# Mutations in a minibinder against a bacterial HxlR family regulator

The starting design was an 84-residue helical minibinder, modelled against a bacterial HxlR family transcriptional regulator. It sat on the target through its second and third helices and the loop between them. All structures and binding effects described here were computed, not measured.

Target: MTDPSTFRSHCPTNYALEHFGDRWTLLIIRDLLFLEKQYFREFLSGEEAISTNILSDRLKKMEKDGLIAHRSDPADARRQVYLLTDKGIDLARIMVEINRWSAKHDPFTDVPPDYARRVEEDFESVIAQAVARARAKL

Starting design: MTEEDVEEALRIFAEAFRSVPELQNPRIERGYRDIVRALAELVRDGFITLDEMLEELDYRAAASDPAHRRLLEELRRRLEEEFG

Co-folded model of the target and the binder:
Amino acid sequence: MTDPSTFRSHCPTNYALEHFGDRWTLLIIRDLLFLEKQYFREFLSGEEAISTNILSDRLKKMEKDGLIAHRSDPADARRQVYLLTDKGIDLARIMVEINRWSAKHDPFTDVPPDYARRVEEDFESVIAQAVARARAKL
Amino acid sequence: MTEEDVEEALRIFAEAFRSVPELQNPRIERGYRDIVRALAELVRDGFITLDEMLEELDYRAAASDPAHRRLLEELRRRLEEEFG
């Protein structure tokens, strides 16, 4: 799946679709970037109700694609912790832009008002803070 | 957990499933078998630990009706006994 020689094309849009063109990958990235989730069980608990089978497949694919890594939790050897790689962290700006677009167009948005204000007033800071939190975990 | 251990986990599931007559239904059995396989393969591949697999079964049991809870508790017990 991740062999670049088998991609449908080398169009940058298609490269992105090969990585996160499904309905679950960006939600896992949201969880890692903005919700400070790091454990398998936490990803399962989201209101979008991802199944165990789909989560399993997505974590394996995302790791193979170089977006995430996992390791034994130094604070609790009974658990694996997930983190974004540098390649995955590069998606932070894209994620904030997606949130801005969605909040603009969805009259039923549940975006927190404080977050929406920060995105409008201090856009680069929102991105920088998300990146810094994610990098600190590396 | 090895590939052989994944198959052993599935045999353990089959035994646990048979112990709850109220649930004898191929669709229910397949649903649980798929969950057990996915979790066991994650343990085999190092994506989660055995403890995390057992914790997931505990969460599911806590959210389940009595017959499903009995299955999940029995499955959890047998898996911990074999691999714990």

Binder helix 2 lay against the target helix bearing T52, N53, S56 and K60. The binder's loop placed F47 among target L59, K60, E63, H70 and Y82, while helix 3 presented acidic side chains to target R41, R78 and R79. Each variant was compared with the baseline, the best design up to that point. All mutations are in the binder.

## L39A

L39A, in helix 2, was predicted to bind far worse. The leucine had rested against target F40 and T52, and the variant could not be placed reliably. Alanine is probably too short to fill that space.

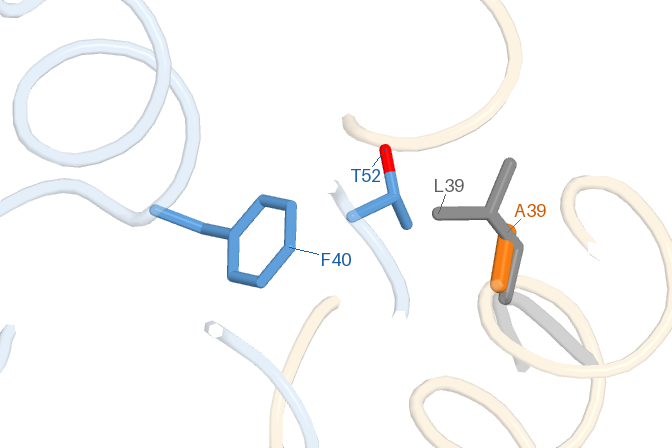
L39A beside target F40 and T52, with the old side chain gray, the new one orange and target residues blue, as in all close-ups. In every panel, a dashed line is a polar contact in that particular model; a bond that most other predictions lack is treated as absent in the text.

## L42H

Predicted binding was much weaker with L42H, also in helix 2. Leucine had contacted target F40 and S56, whereas histidine gave no dependable binding mode. A flat, polar ring may fit poorly where an aliphatic side chain met the phenylalanine.

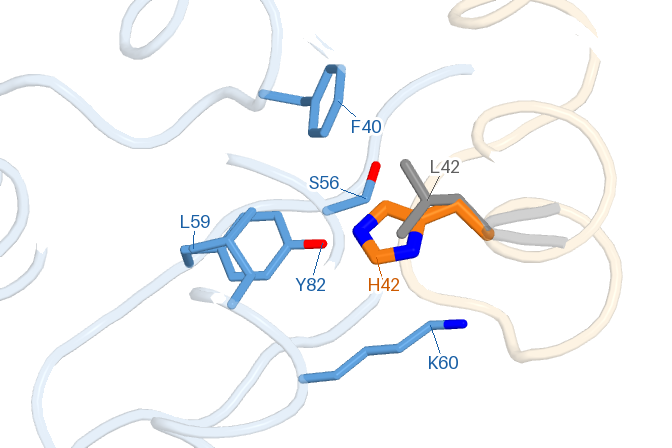
L42H with target F40, S56, L59, K60 and Y82.

## R60S

R60S, in helix 3, left predicted binding about the same and was not kept. The arginine's hydrogen bond to target T52 disappeared, serine made no lasting contact, and binder E56 gained contact with target F40. The hydrogen bond appeared dispensable.

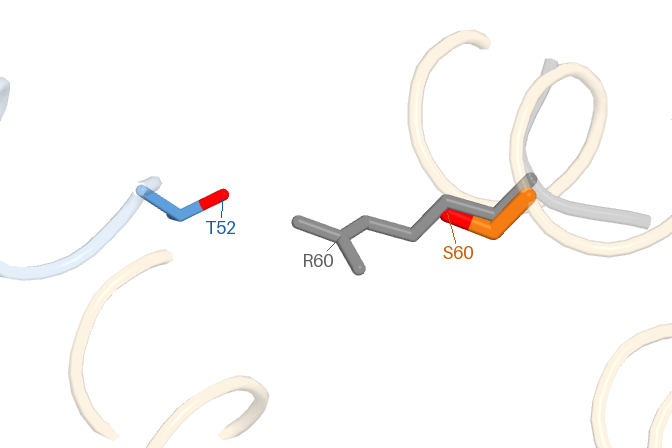
R60S with target T52.

## I35W

The helix 2 mutation I35W outperformed the baseline in silico and was carried forward. Isoleucine had only grazed target N53, but tryptophan lay against target T52 and hydrogen-bonded to it. The indole offers both a broad surface and an NH donor, which plausibly suits threonine's methyl and hydroxyl groups. Elsewhere, binder R60 lost its hydrogen bond to T52, and binder E56 traded contact with target L44 for F40.

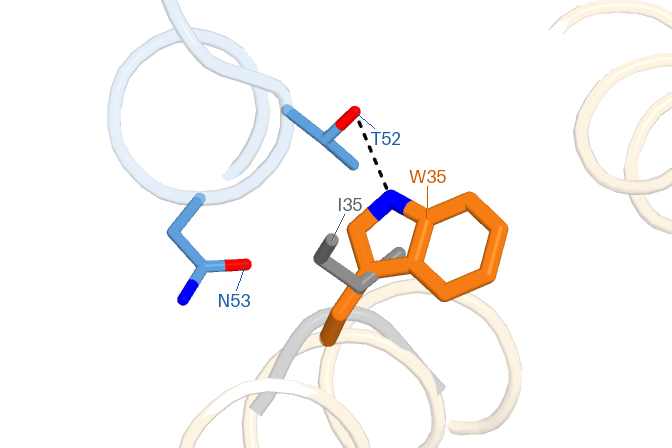
I35W with target T52 and N53.

## D45L/F47T

D45L/F47T was predicted to destabilize the complex severely. In helix 2, D45 had formed a salt bridge with target K60. In the loop, F47 had nestled among target L59, K60, E63, H70 and Y82, with a backbone hydrogen bond to Y82. No convincing complex emerged. Losing either the charge or the large ring could be responsible.

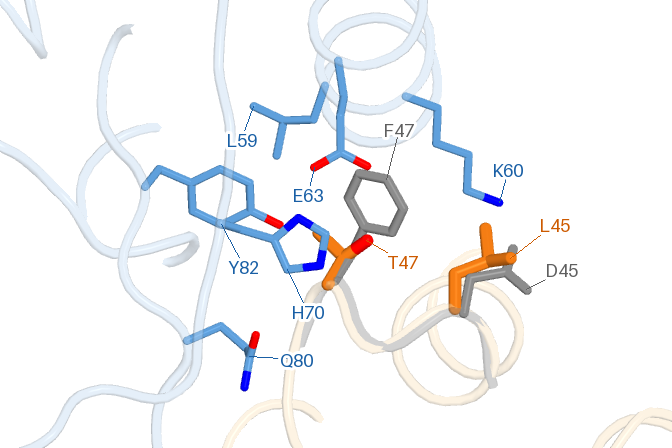
D45L/F47T laid onto the baseline's pose, with target L59, K60, E63, H70 and Y82.

## D34E/L39G

With D34E/L39G, both in helix 2, predicted binding was far weaker. D34 had only brushed target N53, L39 had pressed against target T52, and the variant's placement was uncertain. Glycine removes the side chain and tends to loosen helices, so the result agreed with L39A, although D34E may have contributed.

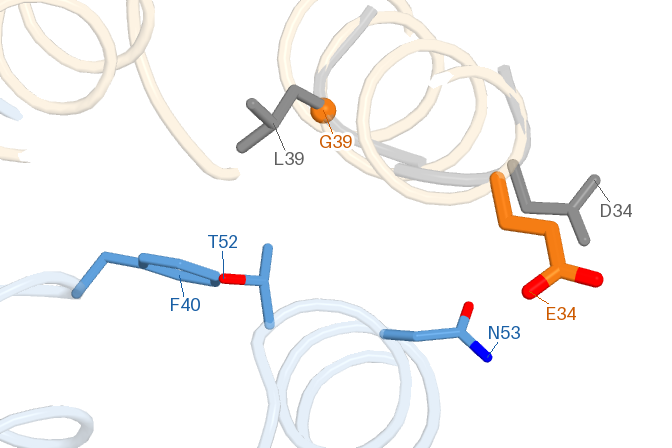
D34E/L39G with target F40, T52 and N53.

## T49S

The loop mutation T49S underperformed in silico. Serine preserved the hydrogen bond to the backbone of target R78 but lost threonine's packing against R78 and R79. The missing methyl group therefore seemed to matter, even on this charged target loop.

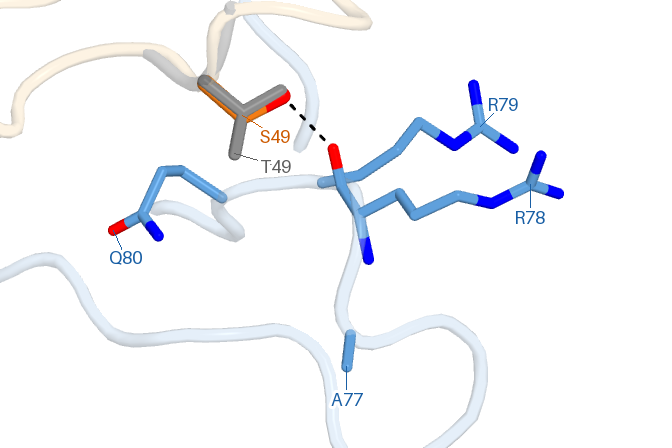
T49S with target A77, R78, R79 and Q80.

## E52A/Y59M

E52A/Y59M, in helix 3, was predicted to bind much worse. E52 had lain along target R79 and hydrogen-bonded to the backbone of target Q80, while Y59 had rested on target R41. The variant found no reliable position. It lacked both a carboxylate and an aromatic ring, whose effects could not be separated here.

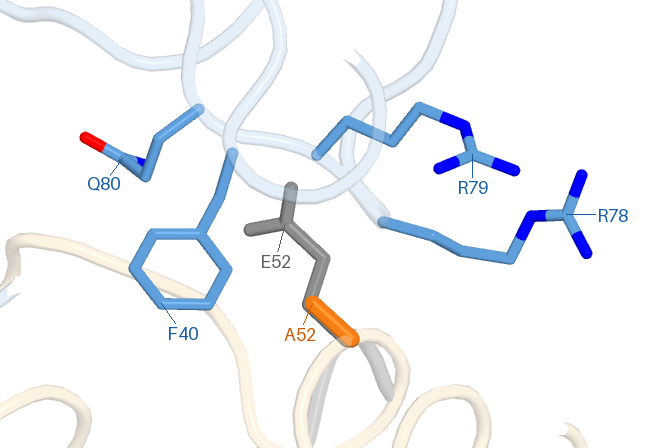
E52A, from E52A/Y59M, laid onto the baseline's pose with target F40, R78, R79 and Q80.

## L42Y/E56M

Combining mutations in helices 2 and 3, L42Y/E56M greatly underperformed in silico. L42 had contacted target F40 and S56, and binder E56 had touched F40 and formed a salt bridge with target R41. The resulting model was unreliable. Tyrosine may have crowded the leucine's site, and methionine cannot pair with arginine's charge, so either could explain the decline.

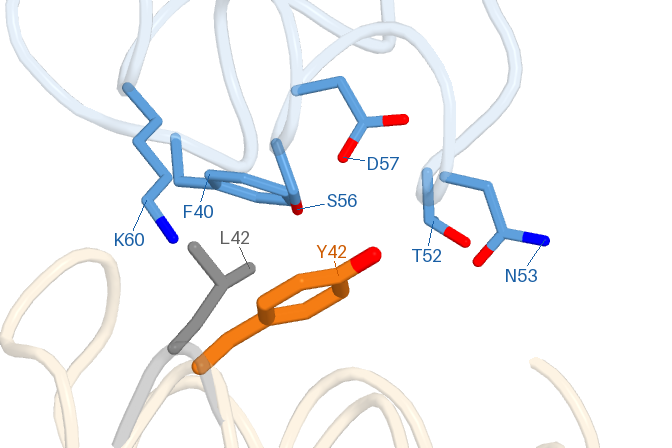
L42Y, from L42Y/E56M, with target F40, T52, N53, S56 and K60.

## L39I

Predicted binding was weaker with L39I in helix 2, though the loss was smaller than with alanine. Leucine's packing against target T52 dwindled to a glancing contact. Isoleucine is the same size but branches closer to the backbone, suggesting that shape mattered as well as hydrophobic bulk.

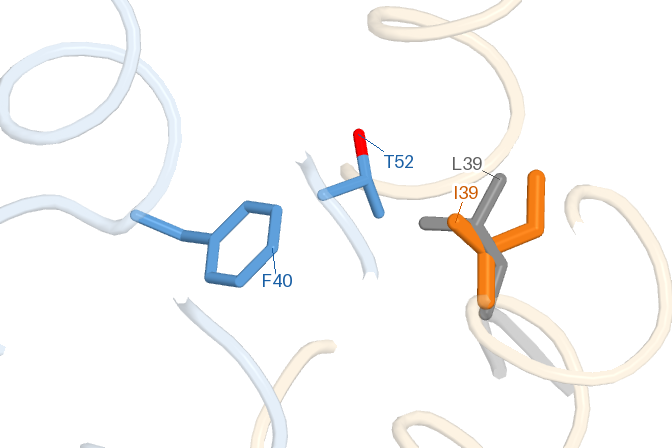
L39I with target F40 and T52.

## D51E

D51E, in helix 3, made no appreciable difference in silico and was set aside. Both acids lay against target R78, whose long, flexible side chain could presumably accommodate either length.

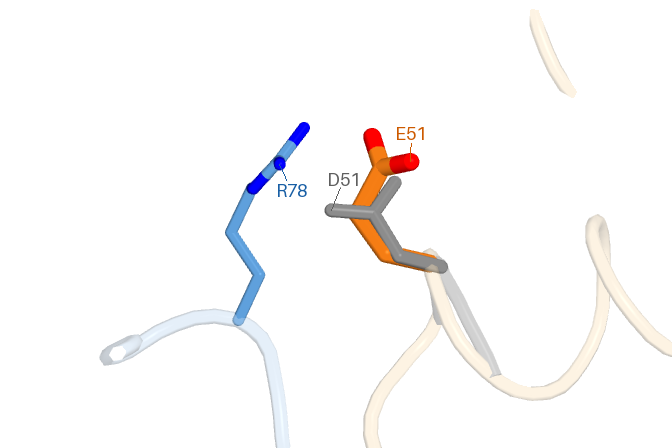
D51E with target R78.

## E55Y

E55Y, in helix 3, was predicted to stabilize the complex and joined I35W in the baseline. The glutamate's salt bridge with target R79 gave way to tyrosine packing against target R41. Aromatic rings often stack well with arginine, and this contact may have been worth more than an ion pair competing with water.

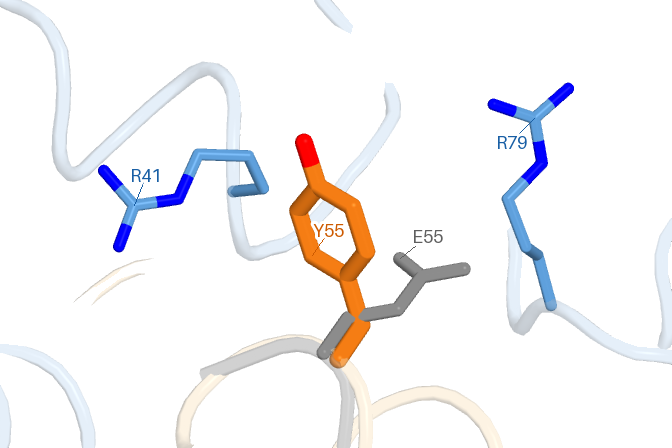
E55Y with target R41 and R79.

## E81K

Predicted binding was essentially unchanged by E81K, in helix 4. Neither side chain engaged the target, consistent with an uneventful charge reversal outside the interface. It was not retained.

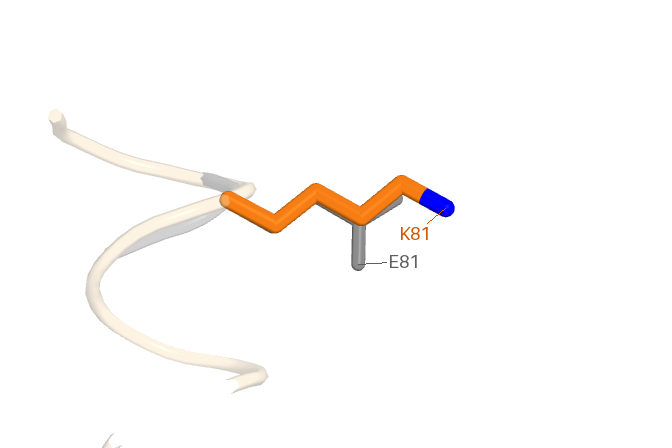
E81K, with no target residue close enough to be drawn.

## A14L/W35I

A14L/W35I underperformed the baseline in silico. Position 14, in helix 1, made no persistent target contact with either residue. Restoring isoleucine at 35 replaced the packing and hydrogen bond at target T52 with a marginal contact at N53. This reversed the earlier I35W gain and was the likelier cause.

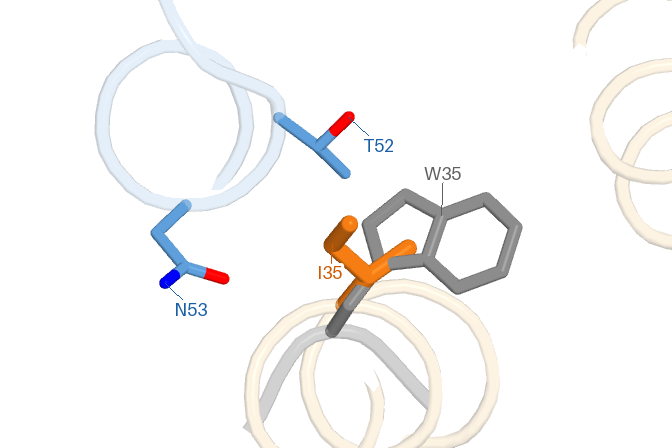
W35I, from A14L/W35I, with target T52 and N53.

## E52D

The helix 3 mutation E52D was predicted to destabilize the complex greatly. Glutamate had run along target R79 to the backbone of Q80, but aspartate yielded no trustworthy arrangement. Since the charge was conserved, the likely problem was a side chain too short to make that hydrogen bond.

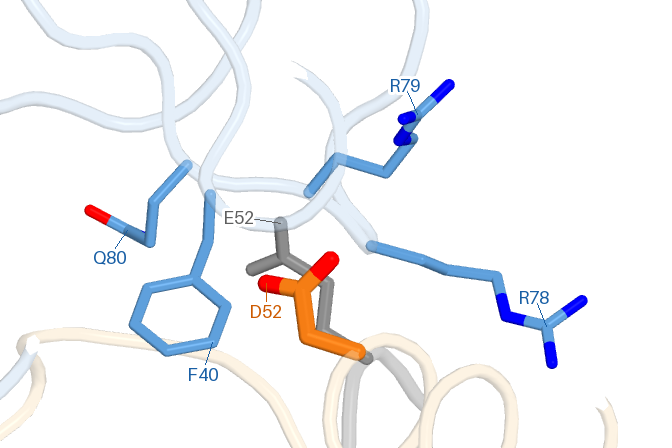
E52D with target F40, R78, R79 and Q80.

## A14L

Alone, A14L performed about as well as the baseline in silico and was not adopted. This helix 1 position again stayed clear of the target, which supported attributing the A14L/W35I decline to the loss of tryptophan.

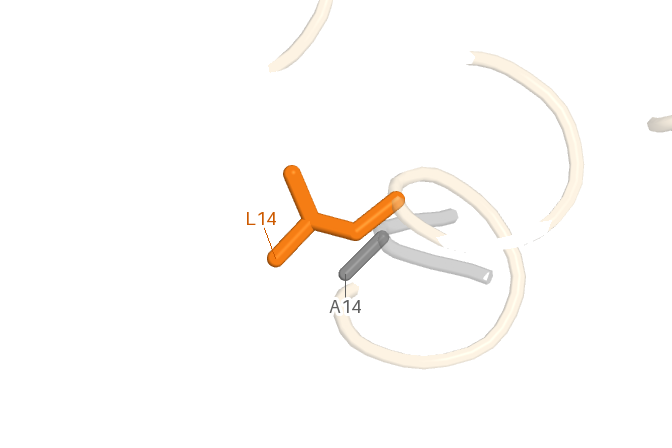
A14L, with no target residue close enough to be drawn.

## E52R

Predicted binding was far weaker with E52R in helix 3, and the binder's position became uncertain. Arginine has ample length but cannot replace glutamate as a hydrogen-bond acceptor for the target Q80 backbone, and it brings positive charge toward target R79. Together with E52D, this suggested that both reach and an acceptor group were needed.

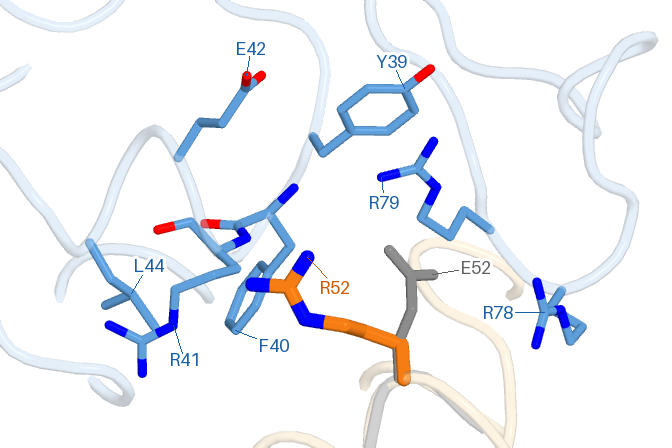
E52R laid onto the baseline's pose, with target residues including F40, R41, R78 and R79.

## W35Q

W35Q, in helix 2, was predicted to bind worse. Glutamine lost tryptophan's packing and hydrogen bond at target T52 and only skimmed N53. Binder R60 regained its hydrogen bond to T52 but also approached the like-charged target R41. Neither polar glutamine nor nonpolar isoleucine had matched tryptophan, pointing to the indole's size and shape.

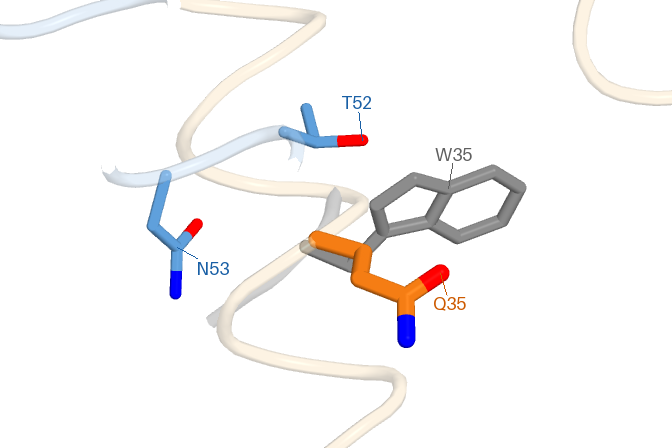
W35Q with target T52 and N53.

## G31E/A38V

G31E/A38V outperformed the baseline in silico and was kept. In helix 2, valine at 38 maintained alanine's contact with target N53 and added packing against T52, while binder L39 lost contact with target F40. Position 31 stayed off the target, although replacing glycine could steady the same helix. Neither mutation was tested alone, so the gain belongs to the pair.

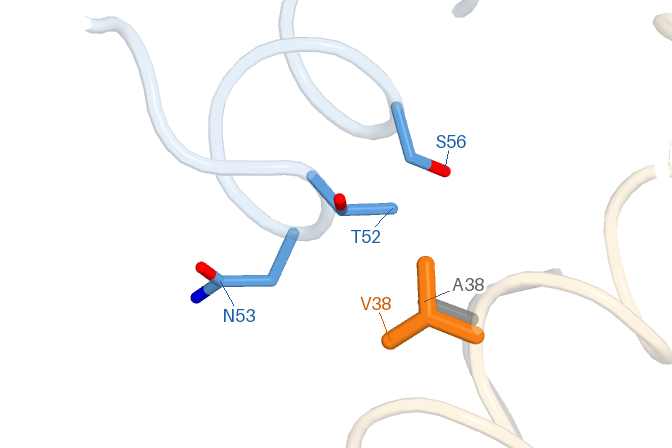
A38V, from G31E/A38V, with target T52, N53 and S56.

## The final design

The best design overall carried G31E/I35W/A38V/E55Y. It was predicted to bind far better than the starting design, with a confidently modelled interface.

Final design: MTEEDVEEALRIFAEAFRSVPELQNPRIEREYRDWVRVLAELVRDGFITLDEMLYELDYRAAASDPAHRRLLEELRRRLEEEFG

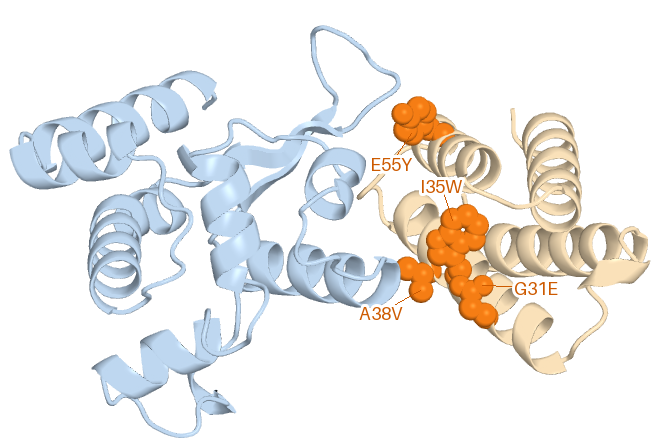
The final complex, with the target pale blue, the binder pale orange and side chains that differ from the start as orange spheres.

## What the predictions favor

Around target F40, T52 and N53, the predictions favor closely fitted, largely nonpolar side chains on binder helix 2: tryptophan at 35 and leucine at 39 and 42. Valine at 38 is supported only together with E31. They disfavor isoleucine or glutamine at 35, smaller or β-branched residues at 39, and histidine at 42.

Along target R78 to Q80, the predictions favor threonine at binder position 49, with its hydroxyl and methyl, and a full-length glutamate at 52. Serine at 49 and aspartate or arginine at 52 are best avoided. Tyrosine at 55, facing target R41, is preferred to glutamate.

Binder D45 and F47, near target K60, and E56 and Y59, at target R41, are prudent to keep, though each was changed only alongside another mutation. Binder positions 14, 51, 60 and 81 tolerated the substitutions tried. Overall, the modelled interface rewards side chains of the right shape and reach, and matching charge or hydrophobicity alone is not enough.